# Designing a nanobody against bacterial acyl carrier protein

The target is a bacterial acyl carrier protein: MTNSQDIAQRVRQVLAQQARLSHDALTLDDTADLYQAGMTSHASVNVMLALEAEFDVEFPDHMLTRAVFASISAITAAVARLTDA

The starting binder is a nanobody, numbered sequentially along its chain: QVQLVESGGGLVQAGGSLRLSCAASGFTGRIALMAWFRRAPGKEREFVAAIEWSDGKLFYTDSVKGRFTISRDHAKNTVSLQMNSLRPEDTAVYYCATILEDTMRLYWGQGTRVTVSA

This is the structural model for those sequences.
Amino acid sequence: MTNSQDIAQRVRQVLAQQARLSHDALTLDDTADLYQAGMTSHASVNVMLALEAEFDVEFPDHMLTRAVFASISAITAAVARLTDA
Amino acid sequence: QVQLVESGGGLVQAGGSLRLSCAASGFTGRIALMAWFRRAPGKEREFVAAIEWSDGKLFYTDSVKGRFTISRDHAKNTVSLQMNSLRPEDTAVYYCATILEDTMRLYWGQGTRVTVSA
Repeated sequence: MTNSQDIAQRVRQVLAQQARLSHDALTLDDTADLYQAGMTSHASVNVMLALEAEFDVEFPDHMLTRAVFASISAITAAVARLTDA
Repeated sequence: QVQLVESGGGLVQAGGSLRLSCAASGFTGRIALMAWFRRAPGKEREFVAAIEWSDGKLFYTDSVKGRFTISRDHAKNTVSLQMNSLRPEDTAVYYCATILEDTMRLYWGQGTRVTVSA
């Protein structure tokens, strides 16, 4: 099973709707830096809330960082950890 | 350590007004965003309003537009929320939040309670 692929696809949909990127979130490389691609601090709040709703999780304070929210792959890994717990 | 201190909450009748305040301290670097969230009893946290710190751009959730005004004192790292025409559904604990520019880490205050009676 490619649970990570399912998570990553759902993450891309959230980003396409919320992140206000200068690039198409559906085609952006999984490792591309989202802040460099145009995600502002306000957009990152909207992304966080939309991810929590999409995956029915609440991000702990220590995950609310650039390291976690800077790429599709990092977000996917964080969500995978929260949904496996 | 980053600290956010909220004040200004209280009990008010519907149609009334309150002004919340929040001061951020205990950090180096620059603020990217200050924001207000709220959590009503039994509900998930909800975005209310935000201000981008450098350019002053404002954001509001639809249910508060025209009633709430966010403002900043840039020099004092303080954000305020003027809440007018309050309704019982605005009853919640209101949390101040900040995002710091270099880490993009989000920090929360402890919250201030607002109760709007019918």

All structures and binding outcomes here are computed predictions, and none has been tested by experiment.

## Mutant 1: D102E

Asp102, in the binder's CDR3 loop, has no lasting contact with the target. Could D102E give the binder a tighter hold?

No, the predicted hold stays similar. Glu102 finds no steady partner either, and keeping the same charge probably changes little. The starting design remains the parent sequence.

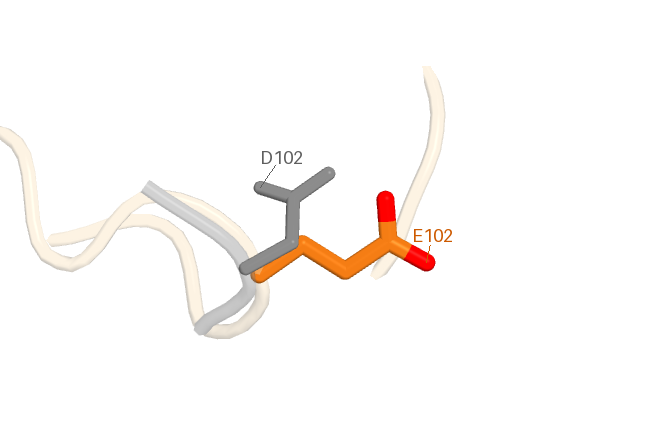
D102E, with the old side chain gray and the new one orange; target residues, blue in other close-ups, are too distant to appear. These views use one predicted model apiece and draw its polar contacts as dashes; the text goes by what most predictions agree on, which may be fewer bonds.

## Mutant 2: M104D

Met104 in CDR3 rests against the target's Tyr35 and Ser41. Is the M104D mutant a poorer binder than the parent sequence?

Yes, it is predicted to be poorer, and it has no reliable placement on the target. Short, charged aspartate may be unable to cover the surface that methionine reaches.

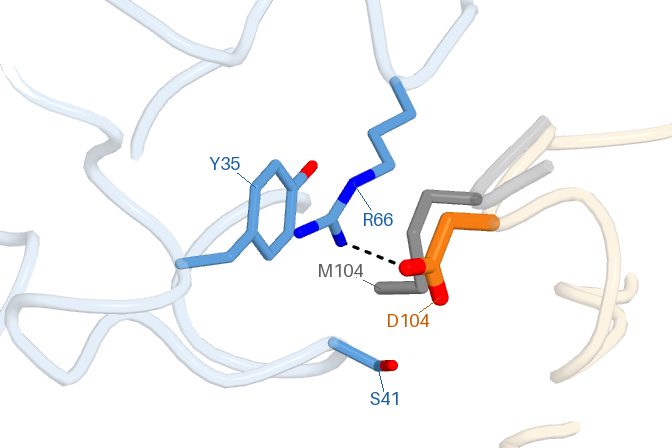
M104D beside target Tyr35, Ser41 and Arg66.

## Mutant 3: A50S and I99W

Ala50 in CDR2 grazes target His42, while Ile99 in CDR3 sits against target Ser41. Would A50S with I99W be a gain or a loss for binding?

A predicted loss. The bound arrangement becomes uncertain. Bulky tryptophan may crowd the target, but its effect cannot be separated from the serine's.

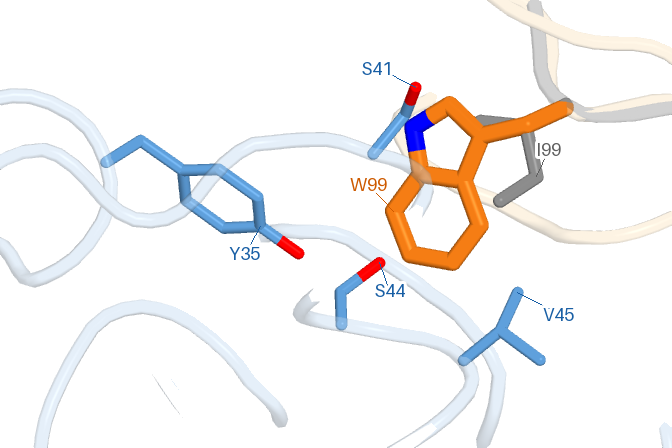
I99W, overlaid on the parent's pose, near target Tyr35, Ser41, Ser44 and Val45.

## Mutant 4: L33I and R105L

Leu33 in CDR1 touches target Ser41 and His42, and Arg105 in CDR3 touches target Thr65. Could L33I with R105L tighten the hold?

No, the modelled hold is far looser, with no dependable binding position. The altered branching at 33, the loss of a long charged side chain at 105, or both could be responsible.

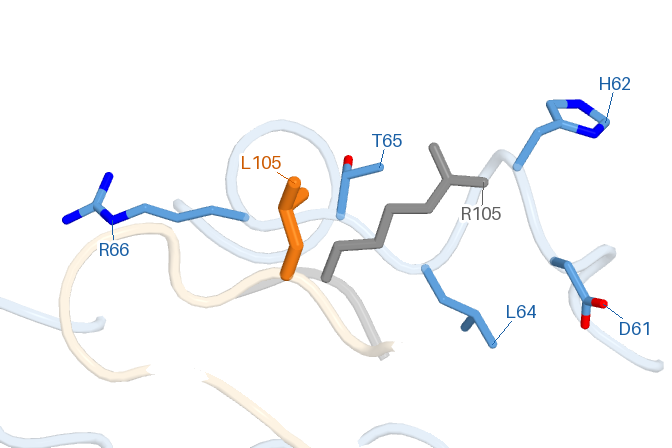
R105L near target Asp61, His62, Leu64, Thr65 and Arg66.

## Mutant 5: D55S and L106W

Asp55 in CDR2 has no steady target partner. Leu106 in CDR3 lies against target Leu64, and their backbones share a hydrogen bond. Does D55S with L106W make a poorer binder?

No, it makes a better one in the prediction. Trp106 keeps both Leu64 interactions and also reaches Val45 and Met48 on a target helix. Binder Phe47 shifts from target His42 to Val45 and Leu49, binder Arg45 loses its salt bridge to target Glu58, and binder Met104 leaves target Ser41.

Fuller coverage of the hydrophobic patch is the likely benefit, since Ser55 makes no steady contact, though neither replacement is tested alone. Both enter the parent sequence.

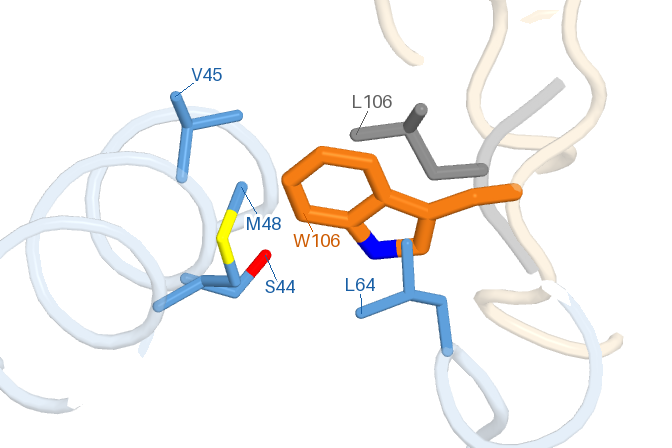
L106W among target Ser44, Val45, Met48 and Leu64.

## Mutant 6: I99M

The binder's Ile99 leans on target Ser41. Would I99M be a gain or a loss?

A large computed loss. Met99 still meets Ser41, but binder Trp106 loses contact with target Met48. The stiffer, branched isoleucine may support the shape of CDR3 better than flexible methionine.

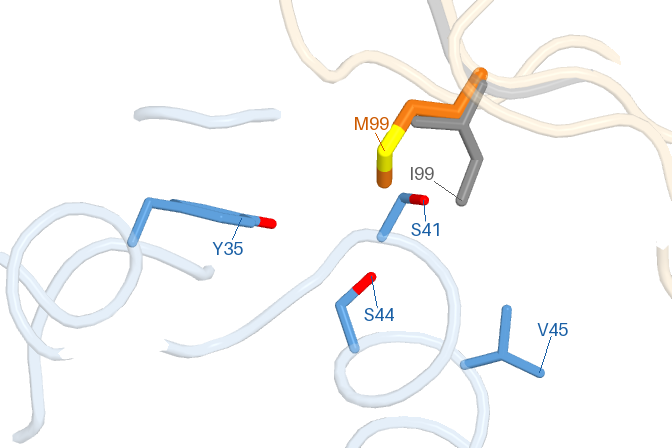
I99M near target Tyr35, Ser41, Ser44 and Val45.

## Mutant 7: W106Y

Binder Trp106 covers target Val45, Met48 and Leu64, with a backbone hydrogen bond to the last. Could W106Y give a tighter hold?

Yes, a tighter hold is predicted. Tyr106 preserves all these interactions, while binder Phe47 and Ile99 lose touch with target Val45 and Ser41, respectively. The contacts do not explain the gain, though the smaller ring may fit more comfortably. Tyr106 is carried forward.

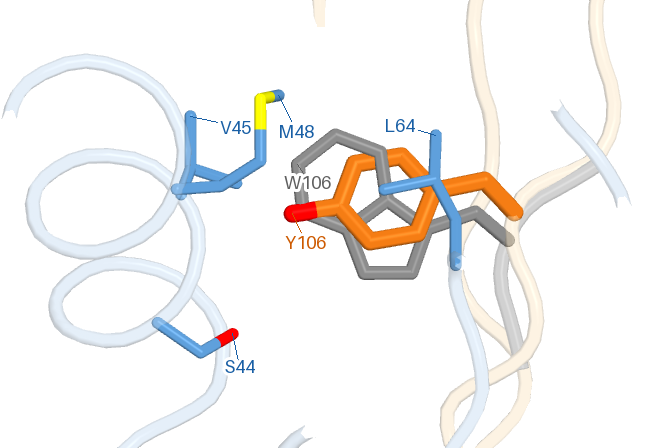
W106Y among target Ser44, Val45, Met48 and Leu64.

## Mutant 8: M104Q

In the current parent sequence, Met104 touches target Tyr35, Ser41 and Arg66. Is the M104Q mutant a poorer binder?

No, it is expected to bind better. Gln104 stays against Tyr35 and Arg66 and forms a hydrogen bond to Ser41. Binder Trp108, in the framework, also gains a hydrogen bond to target Asp61. Glutamine probably suits this partly polar site by combining methionine's reach with an amide that can pair with serine's hydroxyl. It joins the parent sequence.

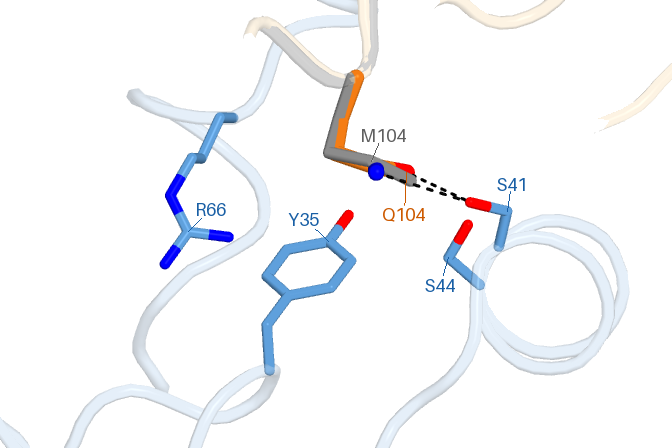
M104Q beside target Tyr35, Ser41, Ser44 and Arg66.

## Mutant 9: Q104L

Binder Gln104 now contacts target Tyr35 and Arg66 and hydrogen-bonds to Ser41. Would Q104L be a gain or a loss?

A large predicted loss. Leu104 still meets Tyr35 and Arg66, but its nonpolar side chain cannot bond to Ser41, which likely contributes. The bond from binder Trp108 to target Asp61 also disappears, as does binder Phe47's contact with target His42.

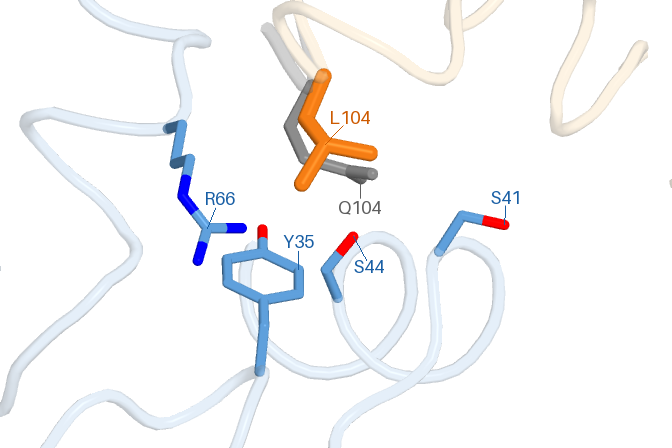
Q104L beside target Tyr35, Ser41, Ser44 and Arg66.

## Mutant 10: R105F

Binder Arg105 only brushes the target loop at Leu64 and Thr65. Could R105F strengthen the hold?

No, the computed hold is much looser. Phe105 settles against Thr65, but binder Trp108 loses its hydrogen bond to target Asp61. Accommodating the ring may disturb how CDR3 lines up with this loop.

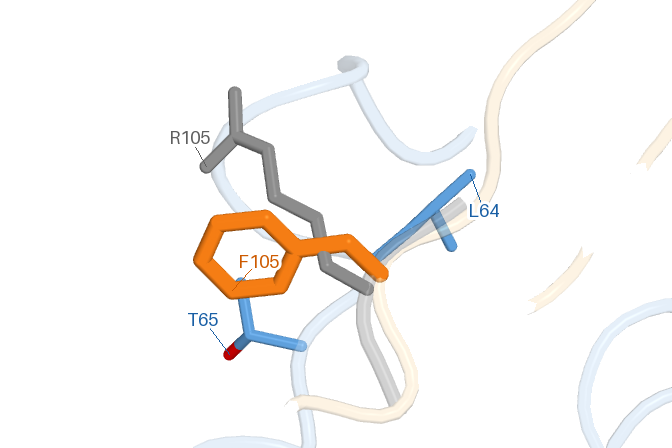
R105F next to target Leu64 and Thr65.

## Mutant 11: M34R and L100E

Neither Met34 in CDR1 nor Leu100 in CDR3 consistently touches the target. Is the mutant with M34R and L100E a poorer binder?

No, it is modelled as a better binder. Arg34 and Glu100 also lack steady target partners, so the contacts offer no explanation. An indirect effect on loop shape is possible, but neither replacement can be credited individually. Both pass into the parent sequence.

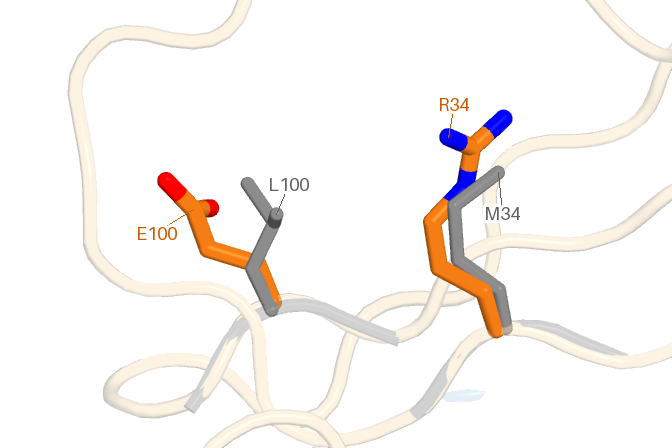
M34R and L100E, with no target residue near enough to draw.

## Mutant 12: Q104M and Y106L

Binder Gln104 engages target Tyr35, Ser41 and Arg66, while binder Tyr106 covers target Val45, Met48 and Leu64. Would restoring the starting residues, through Q104M and Y106L, be a gain or a loss?

A large loss is predicted. Met104 keeps the same neighbours without the Ser41 hydrogen bond. Leu106 retains only Leu64, including the backbone bond. Binder Trp108 replaces binder Arg45 against target Met48, and binder Arg105 settles on target Thr65, but these shifts apparently cannot make up for the missing amide and ring.

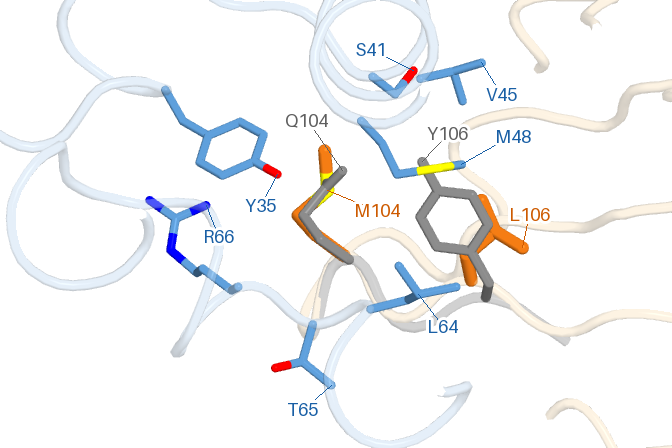
Q104M and Y106L with target Tyr35, Ser41, Val45, Met48, Leu64, Thr65 and Arg66.

## Mutant 13: D102E and Y106L

Binder Asp102 now skims target Arg66, and binder Tyr106 spans the hydrophobic patch. Could D102E with Y106L give a tighter hold?

No, a looser hold is expected. Glu102 remains at the fringe, while Leu106 keeps target Leu64 but misses Val45 and Met48. Binder Arg45 also leaves Met48, and binder Arg105 moves against target Thr65. Because D102E alone makes little difference in the starting design, losing the ring is the likelier cause.

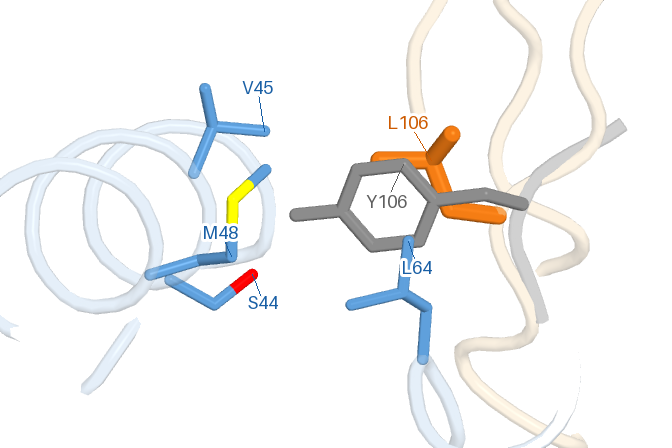
Y106L among target Ser44, Val45, Met48 and Leu64.

## Mutant 14: F59Q and Q104E

The binder's Phe59, in CDR2, rests on target His42, and its Gln104 bonds to target Ser41 beside Tyr35 and Arg66. Does F59Q with Q104E make a poorer binder?

Yes, a far poorer one by prediction. Both new residues keep these contacts, leaving the decline unexplained by contacts alone. Partly burying a charge at 104 or removing the ring beside His42 could each be costly.

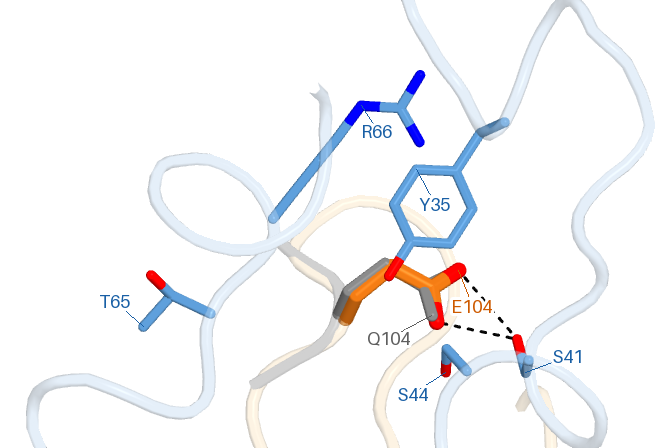
Q104E near target Tyr35, Ser41, Ser44, Thr65 and Arg66.

## Mutant 15: Q104N

Binder Gln104 lies against target Tyr35 and Arg66 while bonding to Ser41. Would shortening it through Q104N be a gain or a loss?

A large modelled loss, although Asn104 keeps the same partners and the hydrogen bond. With one methylene less, it may reach them only in a strained geometry, which suggests that length matters alongside the amide.

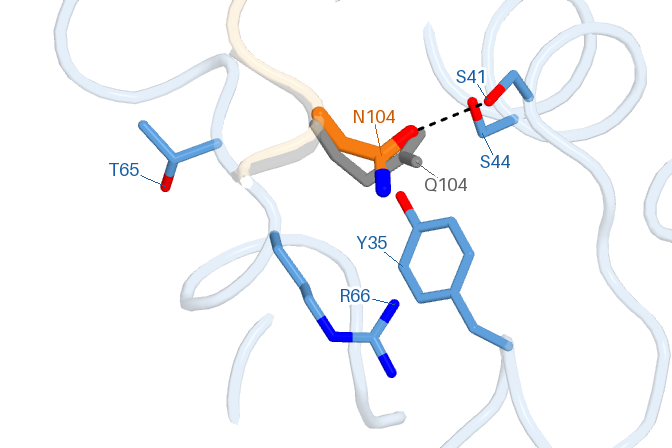
Q104N near target Tyr35, Ser41, Ser44, Thr65 and Arg66.

## Mutant 16: F59V and T103R

Binder Phe59 touches target His42, and Thr103 in CDR3 shares a backbone hydrogen bond with target Arg66. Could F59V with T103R tighten the hold?

No, the predicted hold is far looser. Both interactions survive, so the cause is unclear. Arg103 may be repelled by the positive Arg66, or valine may cover His42 less well than phenylalanine.

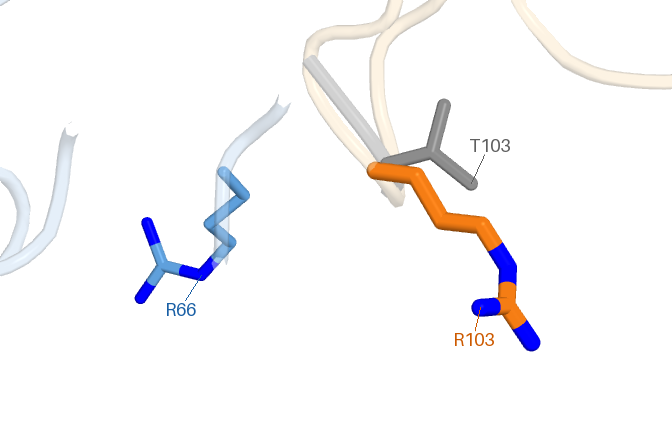
T103R next to target Arg66.

## Mutant 17: D102S and Y106N

Binder Asp102 lightly contacts target Arg66, while binder Tyr106 sits on target Val45, Met48 and Leu64. Is the mutant with D102S and Y106N a poorer binder?

Yes, it is predicted to be much poorer, and no trustworthy bound arrangement emerges. Small, polar asparagine is probably a poor match for the hydrophobic patch, although Ser102 may contribute.

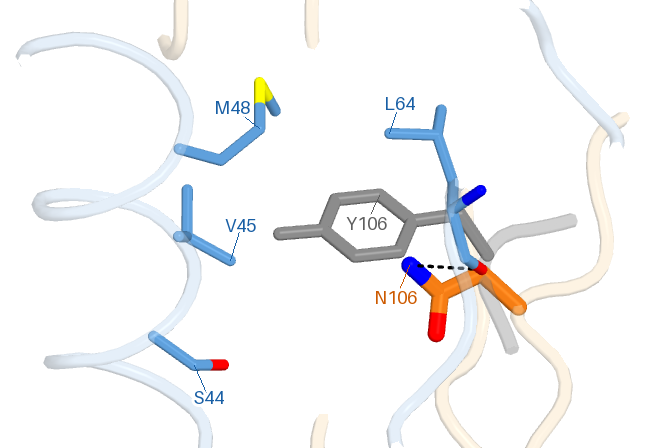
Y106N among target Ser44, Val45, Met48 and Leu64.

## Which design comes out best?

Mutant 11 does, and it is predicted to bind far better than the starting design, with a confidently modelled interface. It carries M34R, D55S, L100E, M104Q and L106Y.

Its sequence is: QVQLVESGGGLVQAGGSLRLSCAASGFTGRIALRAWFRRAPGKEREFVAAIEWSSGKLFYTDSVKGRFTISRDHAKNTVSLQMNSLRPEDTAVYYCATIEEDTQRYYWGQGTRVTVSA

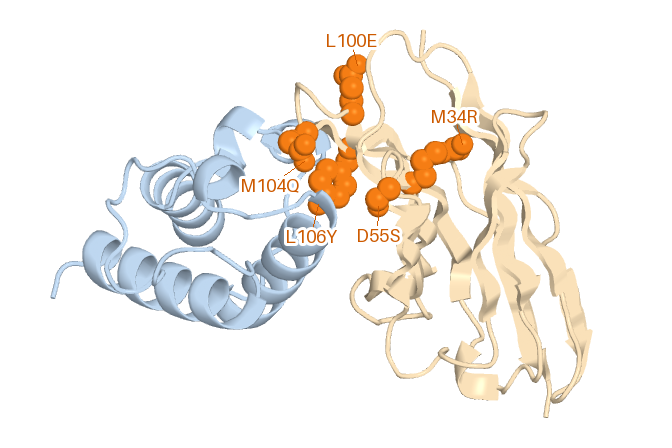
The final complex, with the target pale blue, the binder pale orange and side chains that differ from the start as orange spheres.

## What does this target want from a binder?

The predictions favor an aromatic residue at binder position 106, tyrosine ahead of tryptophan, covering target Val45, Met48 and Leu64. At 104 they favor glutamine, which is long, neutral and able to bond to target Ser41 while lying against Tyr35 and Arg66. Backbone hydrogen bonds from binder positions 103 and 106 tie CDR3 to target Arg66 and Leu64.

Around this core, binder Leu33, Phe47, Phe59 and Ile99 supply hydrophobic side chains against target Ser41 and His42. In the binder's framework, Phe37 meets target Val45 and Leu49, Arg39 and Arg45 form salt bridges with target Glu58 and Glu52, respectively, and Trp108 bonds to target Asp61.

The predictions argue against shorter, nonpolar or acidic residues at binder position 104, methionine at 99 and phenylalanine at 105. They also disfavor giving up the rings at 106 and 59, although that evidence comes only from paired replacements.